Nanobody substitutions against ApaG

The target was the Co2+/Mg2+ efflux protein ApaG from Bacteroidota.

Target sequence: MQALTTHGIRIGVESDFRPGQSFPHRSQYLHVYTIHIKNYNEYPVQLISRHWDITEGDGSKKVVDGPGVVGEQPLIEPEGFHSYSSFCVLAFPLGRMSGYYTMIRLDTGEAFNVDIPAFNLVVPDLLN

Starting nanobody, numbered sequentially along the chain: QVQLVESGGGLVQAGDSLRVSCAGSGFFQFSLLKGWFRQAPGKEREFVASIDFDDKTEYADSVRGRFTISRDNAESMMYLQMNSLKPEDTAVYYCAASGAYTGPVRRPSSYEYWGQGTQVTVSS

Predicted complex (target, then binder):
Amino acid sequence: MQALTTHGIRIGVESDFRPGQSFPHRSQYLHVYTIHIKNYNEYPVQLISRHWDITEGDGSKKVVDGPGVVGEQPLIEPEGFHSYSSFCVLAFPLGRMSGYYTMIRLDTGEAFNVDIPAFNLVVPDLLN
Amino acid sequence: QVQLVESGGGLVQAGDSLRVSCAGSGFFQFSLLKGWFRQAPGKEREFVASIDFDDKTEYADSVRGRFTISRDNAESMMYLQMNSLKPEDTAVYYCAASGAYTGPVRRPSSYEYWGQGTQVTVSS
């Protein structure tokens, strides 16, 4: 699991290639990733939006911006946790994701960005 | 964009079987959570069944043992096989899906995309 802590918020990431939901003959490689969020601050925060930079194996790039995660803008109490899974479909057997969440601290209303650790999306059979 | 269209509803007798289908477009075949909900007149929408990306299924107690959820990702389809139907199963059945997944699969708020519903009527 890759992890980073920004402004007292720890983001952990793990990912998995899903051969049963992938269609290589259509250039569709499904990866499931799980995000773990821990708030180490003494104040509650709310996740407002996400930003993803996605790089395919040919070097091409995509950006995903959206409100919240899983249709929610979760409030995370001091020492609280939030976790969710989502997917990324790549056209190539190798890719990379990185990005950040925009959060607000609820005691002041101030916004800040929390880094998501970069991670590779790899089809395991192609590494050996 | 994901669009969901249910089909296969109708009028049946108590004890009969019926299969409802959900056809999905866009990224539906990659959705991590898929499910069925139903709503009878004057009642709140209630959970029926779900299936996740690991093929873990859950069922409402009222349907367990009678209903089976399944999916065909290659055809972008989800199904609900309903056996031993009872008049209390009469409802509009909705398929639902989410590209992401937080785990509380019985809550409607866990689902991002919804179909328009198909009517199932079970006469005694």
């Amino acid at each position: 699991m890759q992890a980073l802590t920004t402004h007292g918020i720890r983001i952990g990431v793990e990912s998995d290639f899903r051969p049963g939901q992938s269609f290589p003959h259509r250039s569709q490689y499904l990866h499931v990733y799980t995000i773990h969020i821990k708030n180490y601050n003494e104040y509650p925060v709310q996740l407002i939006s996400r930003h993803w930079d996605i790089t395919e194996g040919d070097g091409s790039k995509k950006v995903v911006d959206g409100p919240g995660v899983v249709g929610e803008q979760p409030l995370i109490e001091p020492e609280g946790f939030h976790s969710y899974s989502s997917f990324c479909v790549l056209a190539f057997p190798l890719g990379r994701m990185s990005g950040y969440y925009t959060m607000i601290r609820l005691d002041t209303g101030e916004a800040f960005n929390v880094d998501i650790p970069a991670f590779n999306l790899v089809v395991p059979d192609l590494l050996n | 964009q994901v669009q969901l269209v249910e089909s296969g509803g109708g009028l049946v007798q108590a004890g009969d079987s019926l299969r409802v289908s959900c056809a999905g477009s866009g990224f539906f075949q990659f959705s991590l959570l898929k499910g069925w909900f139903r709503q009878a007149p004057g009642k709140e929408r209630e959970f029926v069944a779900s299936i996740d990306f690991d093929d873990k299924t859950e069922y409402a107690d009222s349907v367990r043992g009678r209903f089976t959820i399944s999916r065909d990702n290659a055809e972008s389809m989800m199904y609900l096989q309903m056996n031993s139907l009872k008049p209390e199963d009469t409802a509009v059945y909705y398929c639902a899906a989410s590209g992401a997944y937080t785990g509380p699969v019985r809550r409607p708020s866990s689902y991002e995309y919804w179909g328009q519903g198909t009517q199932v009527t079970v006469s005694s």

All structures and binding outcomes here were predicted by computation, and none came from an assay.

Round 1. Predicted binding after F30L+D54P deteriorated. In the starting design, the first reference, Phe30 of CDR1 rested against the target's Phe23, Gln28, Leu30, Phe87 and Val89, while Asp54 of CDR2 formed a salt bridge with target Arg18. The variant could not be placed with confidence. Leucine offered less surface to this largely hydrophobic patch and proline removed the charge, so either could have been responsible.

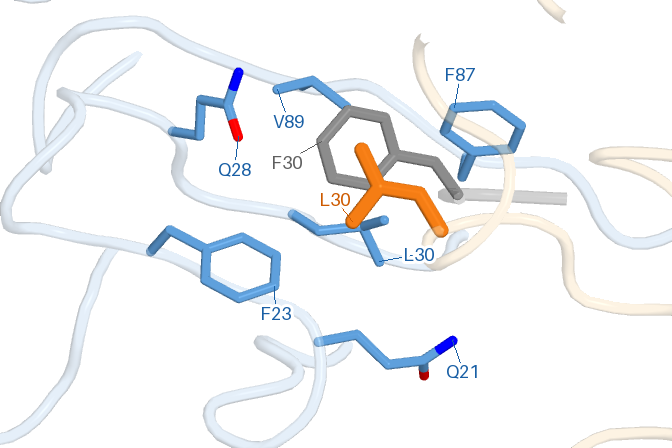
F30L beside target Phe23, Leu30, Phe87 and Val89, with the old side chain in gray, the new one in orange and target residues in blue. Dashes in these pictures mark polar contacts in a single prediction; the text goes by what most predictions agree on, which may be fewer bonds.

Round 2. Q29A+Y101F was annotated as probably a neutral change in predicted binding, and was not kept. In CDR1, Gln29 had a backbone hydrogen bond with target Gln21, which Ala29 only grazed. In CDR3, Phe101 preserved the backbone-to-backbone hydrogen bond between Tyr101 and target Ser85, suggesting that the tyrosine hydroxyl mattered little.

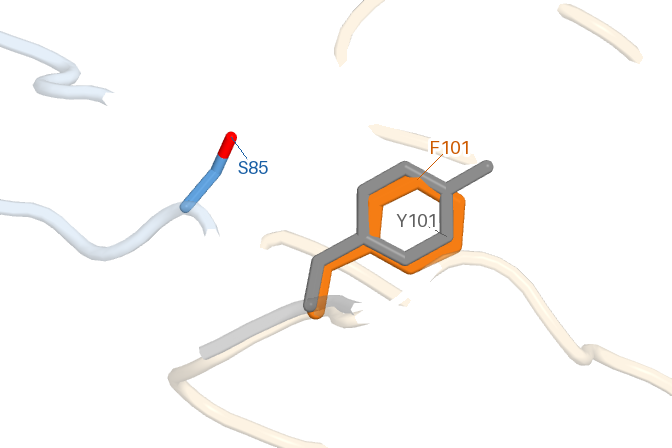
Y101F next to target Ser85.

Round 3. The sequence containing S31H+G99N was predicted to bind more loosely, and was dropped. Ser31 of CDR1 had only brushed target Gln21, as Gly99 of CDR3 had target Ser86 and Phe87. No reliable complex emerged for the variant, and those faint contacts did not explain the loss.

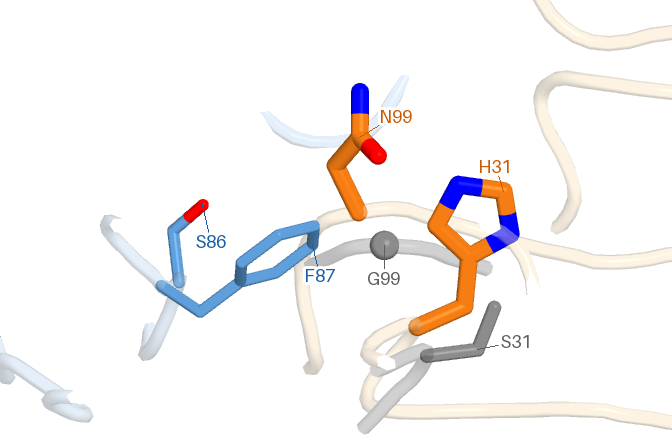
S31H+G99N with target Ser86 and Phe87.

Round 4. The modelled interface after F30Y+D54E was less stable, so the reference stood. The variant's placement was uncertain, although both substitutions were conservative. Binder Tyr30 may have brought a hydroxyl into the nonpolar patch around target Leu30 and Phe87, or the longer Glu54 may have fitted target Arg18 less well than aspartate.

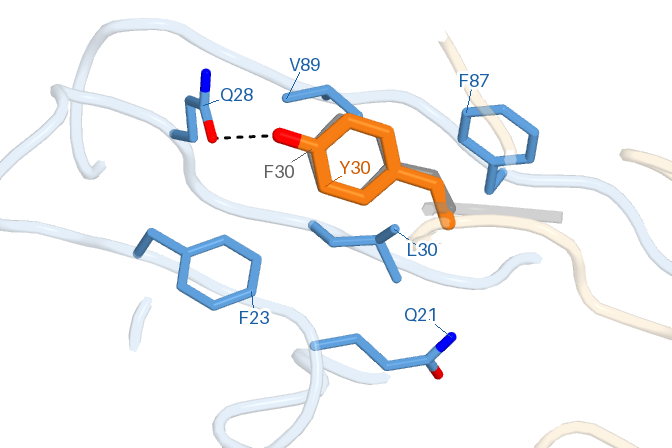
F30Y among target Phe23, Gln28, Leu30, Phe87 and Val89.

Round 5. The F27I+F30I variant's predicted affinity decreased, and it was set aside. Both CDR1 phenylalanines had leaned on target Phe87, with Phe30 also covering the neighbouring patch. No trustworthy binding arrangement was found. Isoleucine is hydrophobic too, so the loss suggested that size or ring shape mattered at one or both positions.

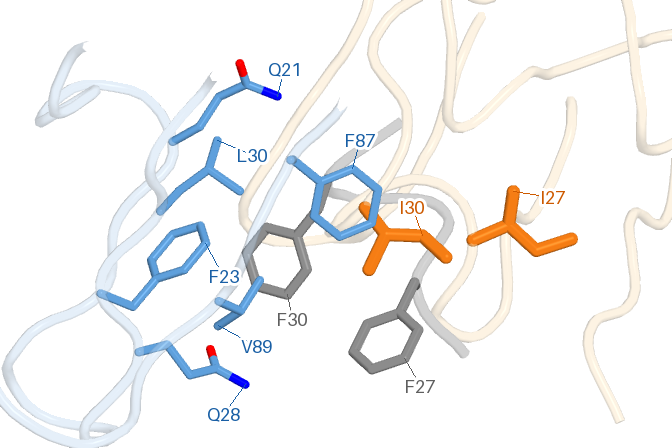
F27I+F30I laid onto the earlier design's pose, near target Phe23, Leu30, Phe87 and Val89.

Round 6. Logged S98L+T102Y. Computed affinity worsened, and the reference was unchanged. In CDR3, Ser98 had lightly touched target Val70, and Thr102 had sat against target Val70 and Tyr84. The bulkier replacements may have crowded this surface, but the variant gave no dependable structure in which to check.

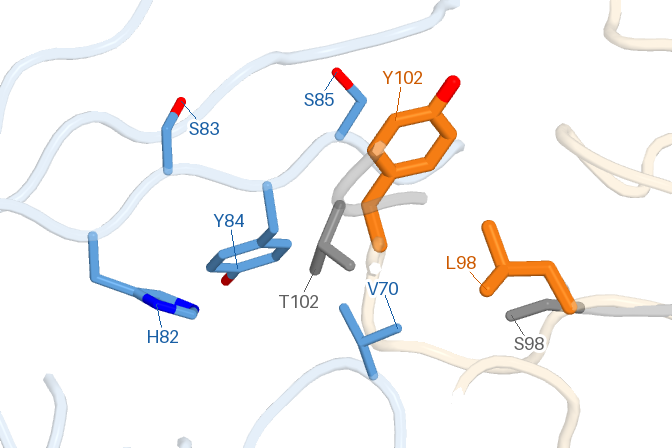
S98L+T102Y superimposed on the earlier design's pose, with target Val70, His82, Ser83 and Tyr84.

Round 7. Predicted binding after F30M+S109Y deteriorated, and neither substitution was retained. Flexible methionine replaced the binder ring that had met target Phe23 and Phe87, while Ser109 of CDR3 had held no lasting contact with the target. The new complex was unresolved. Poorer packing at position 30 was a reasonable inference, though the added tyrosine could also have interfered.

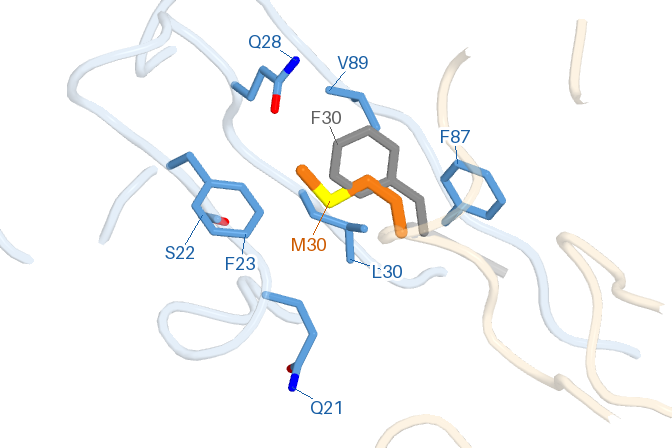
F30M with target Phe23, Gln28, Leu30, Phe87 and Val89.

Round 8. A100P+T102Y was annotated as a worse binder by prediction, and was discarded. In CDR3, Ala100 had contacted target Val70 and Ser86, and Thr102 target Val70 and Tyr84. The variant had no convincing placement. Proline may have constrained the backbone beside the bond from binder Tyr101 to target Ser85, or Tyr102, shared with round 6, may have been too large.

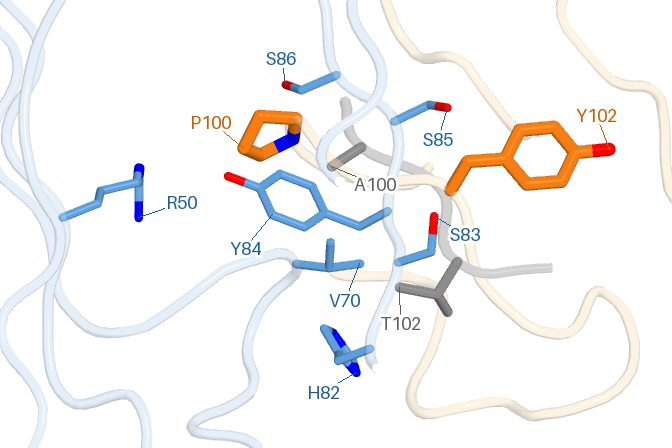
A100P+T102Y overlaid on the earlier design's pose, with target Val70, Tyr84, Ser85 and Ser86.

Round 9. The sequence containing F30N+D54E was expected to bind more loosely, so the starting design remained the reference. Its binding geometry was uncertain. Small, polar Asn30 seemed a poor match for the target's hydrophobic patch, but as in round 4, the binder's salt bridge partner for target Arg18 had changed too.

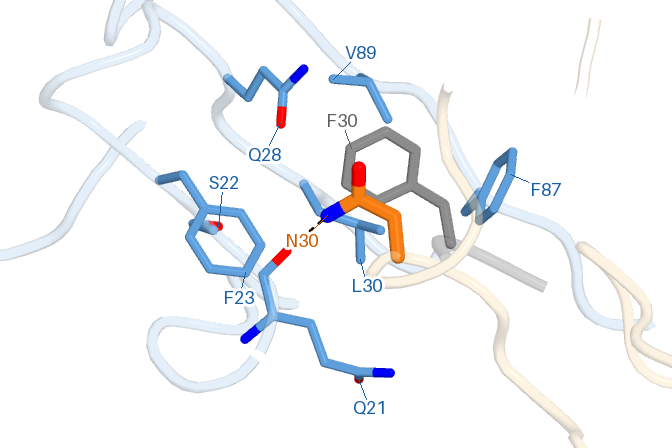
F30N facing target Phe23, Leu30, Phe87 and Val89.

Round 10. The computed interface after F30Y+G99A was less stable, and the pair was not adopted. Again the nanobody could not be positioned reliably. Binder Tyr30 had now fared poorly with different partners, which strengthened the suspicion against its hydroxyl, although an effect of Ala99 near target Ser86 and Phe87 could not be excluded.

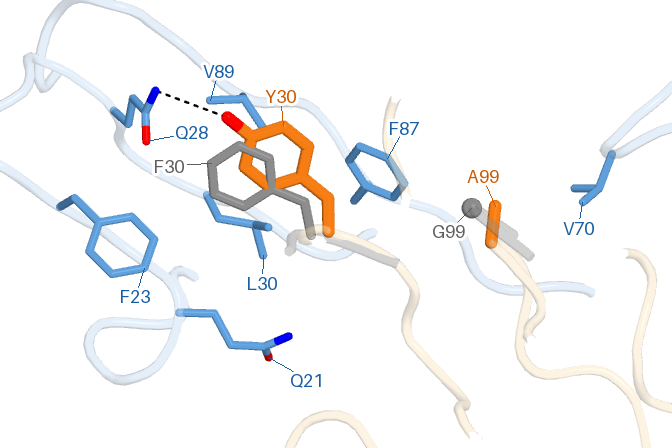
F30Y+G99A with target Phe23, Leu30, Val70, Phe87 and Val89.

Round 11. The F27Y+P104L variant's predicted affinity increased greatly, and it became the reference. In CDR1, Tyr27 lay against target Phe87 as phenylalanine had. Neither proline nor leucine at CDR3 position 104 touched the target consistently, and binder Ala100 lost its packing against target Ser86. The contacts did not explain the gain. Removing proline might have let CDR3 adopt a more favorable shape, but neither substitution was tested alone.

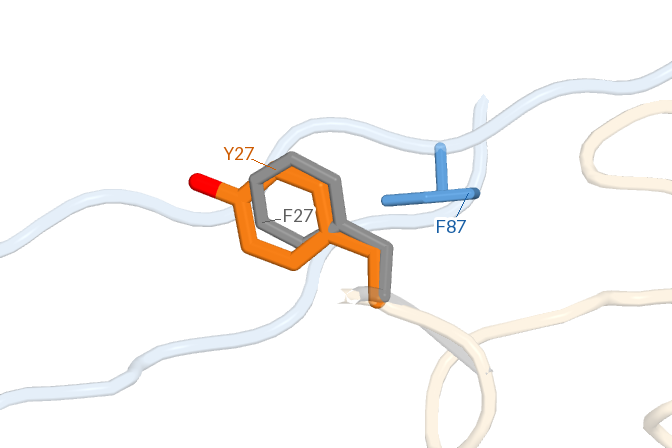
F27Y beside target Phe87.

Round 12. Logged Y101Q+T102N. Predicted affinity worsened, and the round 11 design stayed as the reference. In CDR3, Gln101 kept the main-chain hydrogen bond to target Ser85, while Asn102 traded threonine's packing against target Val70 for a hydrogen bond to target Glu72. Binder Ala100 regained contact with target Ser86, but binder Phe53 lost a backbone hydrogen bond to target Arg18. The new contacts apparently did not repay what was given up.

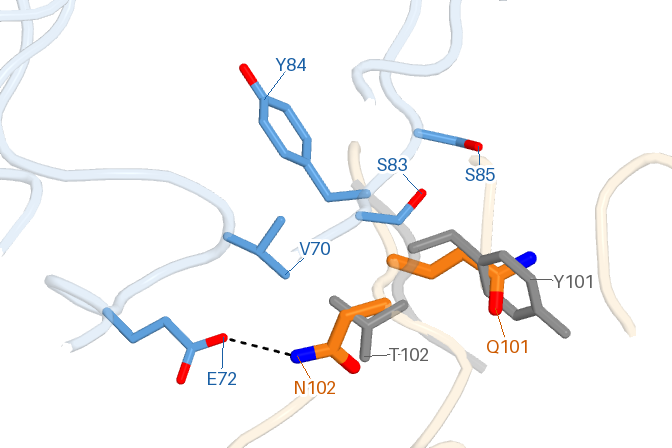
Y101Q+T102N with target Val70, Glu72, Tyr84 and Ser85.

Round 13. Predicted binding after Y27F+A100L improved, and this design, still carrying Leu104, became the reference. The restored Phe27 stayed against target Phe87. In CDR3, Ala100 had reached only target Val70, whereas Leu100 also covered Val69 and Tyr84, and binder Phe53 gained a backbone hydrogen bond to target Gln21. Broader hydrophobic packing was a plausible cause, though the reversion could have contributed. Tyr27 was evidently not required in this background.

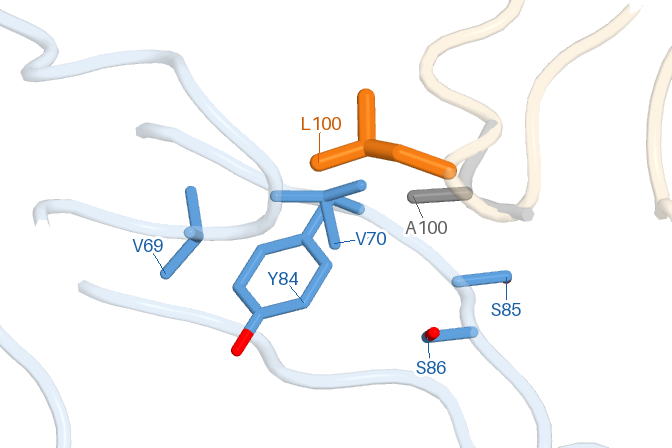
A100L among target Val69, Val70 and Tyr84.

Round 14. The modelled interface after F27T+F30W was about as stable as before, and the reference was kept. In CDR1, Thr27 still met target Phe87. Trp30 retained target Gln28, Leu30, Phe87 and Val89 but no longer packed against Phe23. A larger ring thus seemed tolerable at binder position 30, and in its company a ring at position 27 seemed dispensable.

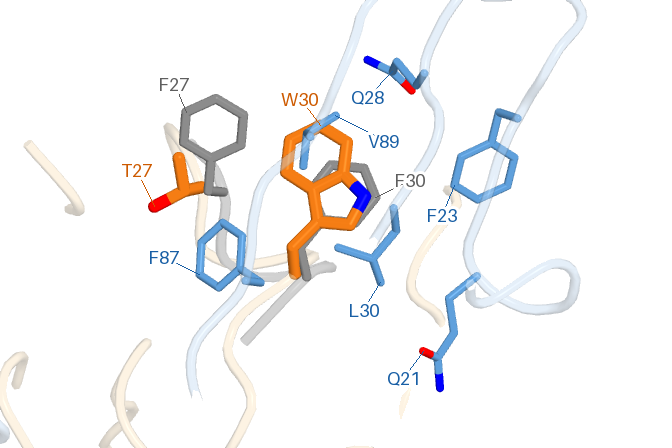
F27T+F30W with target Phe23, Gln28, Leu30, Phe87 and Val89.

Round 15. L100M+E112D was annotated as a weaker binder in the prediction, and was not carried forward. In CDR3, Met100 kept leucine's contacts with target Val69, Val70 and Tyr84 and added Glu72. The shorter Asp112 scarcely reached target Val70, where Glu112 had packed, and binder Gly99 lost its backbone hydrogen bond to target Ser86. These losses may have outweighed methionine's wider reach.

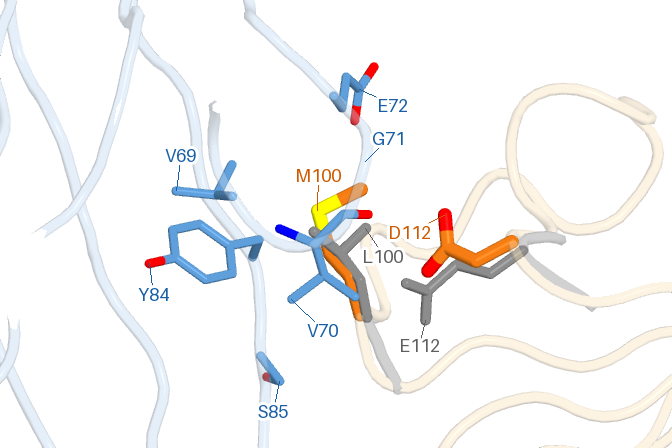
L100M+E112D near target Val69, Val70, Glu72 and Tyr84.

Round 16. The sequence containing G99D+L100T was predicted to bind more tightly, and became the reference. In CDR3, Asp99 kept glycine's backbone hydrogen bond to target Ser86 and added packing against target Phe87. Thr100 held target Val70 and Tyr84 but gave up Val69. The added packing, or a loop stiffened by replacing glycine, may have helped, but the two substitutions were not separated.

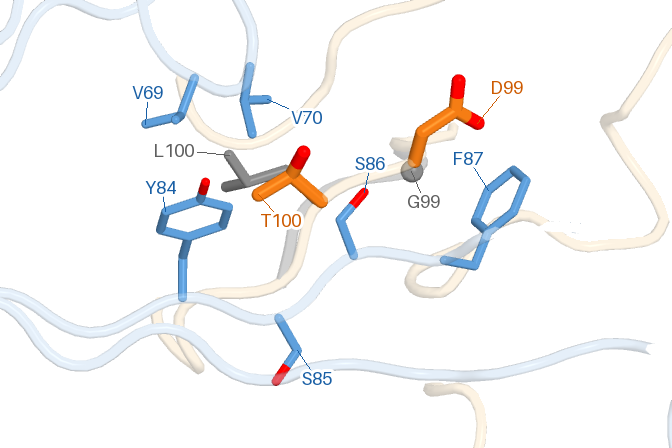
G99D+L100T with target Val69, Val70, Tyr84, Ser86 and Phe87.

The round 16 design was the best overall. It differed from the start by G99D+A100T+P104L and was predicted to bind far better, with a confidently modelled interface.

Final sequence: QVQLVESGGGLVQAGDSLRVSCAGSGFFQFSLLKGWFRQAPGKEREFVASIDFDDKTEYADSVRGRFTISRDNAESMMYLQMNSLKPEDTAVYYCAASDTYTGLVRRPSSYEYWGQGTQVTVSS

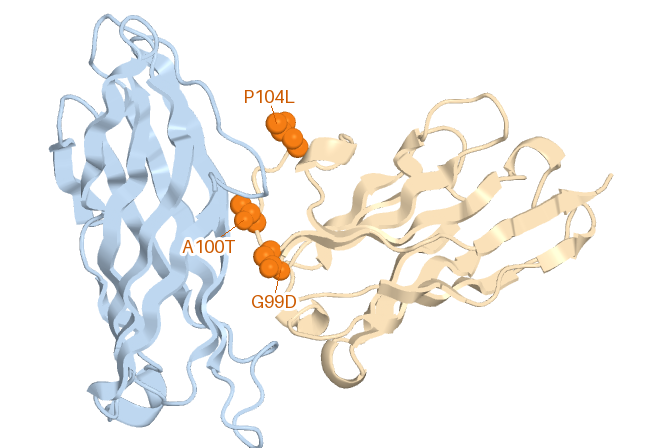
The whole final complex, with the target in pale blue, the binder in pale orange and the side chains that differ from the start as orange spheres.

The predictions favored a large hydrophobic ring at binder position 30, facing the target patch of Phe23, Gln28, Leu30, Phe87 and Val89. Phenylalanine served, and tryptophan was tolerated alongside Thr27. Binder Phe27 and Leu32 also met target Phe87, and Leu32 and Phe53 covered target Val32. Binder Asp54 paired with target Arg18, and framework Ala74 touched target Phe23 and Arg26. Leu32, Phe53 and Ala74 were never varied, so their preferences remained unknown.

In CDR3, the predictions favored backbone hydrogen bonds from positions 99 and 101 to target Ser86 and Ser85, with tyrosine or phenylalanine at 101. The best combination had Asp99 against target Phe87, compact threonines at 100 and 102 over the target's Val70 and Tyr84 surface, and leucine at 104. Binder Glu112 also packed against target Val70, and Ser109 formed a hydrogen bond with target Glu72.

The predictions disfavored binders with leucine, isoleucine, methionine, asparagine or tyrosine at 30, proline or glutamate at 54, asparagine or alanine at 99, proline or methionine at 100, tyrosine or asparagine at 102, or aspartate at 112. Each came with a second substitution, so these cautions were inferences, best supported at position 30.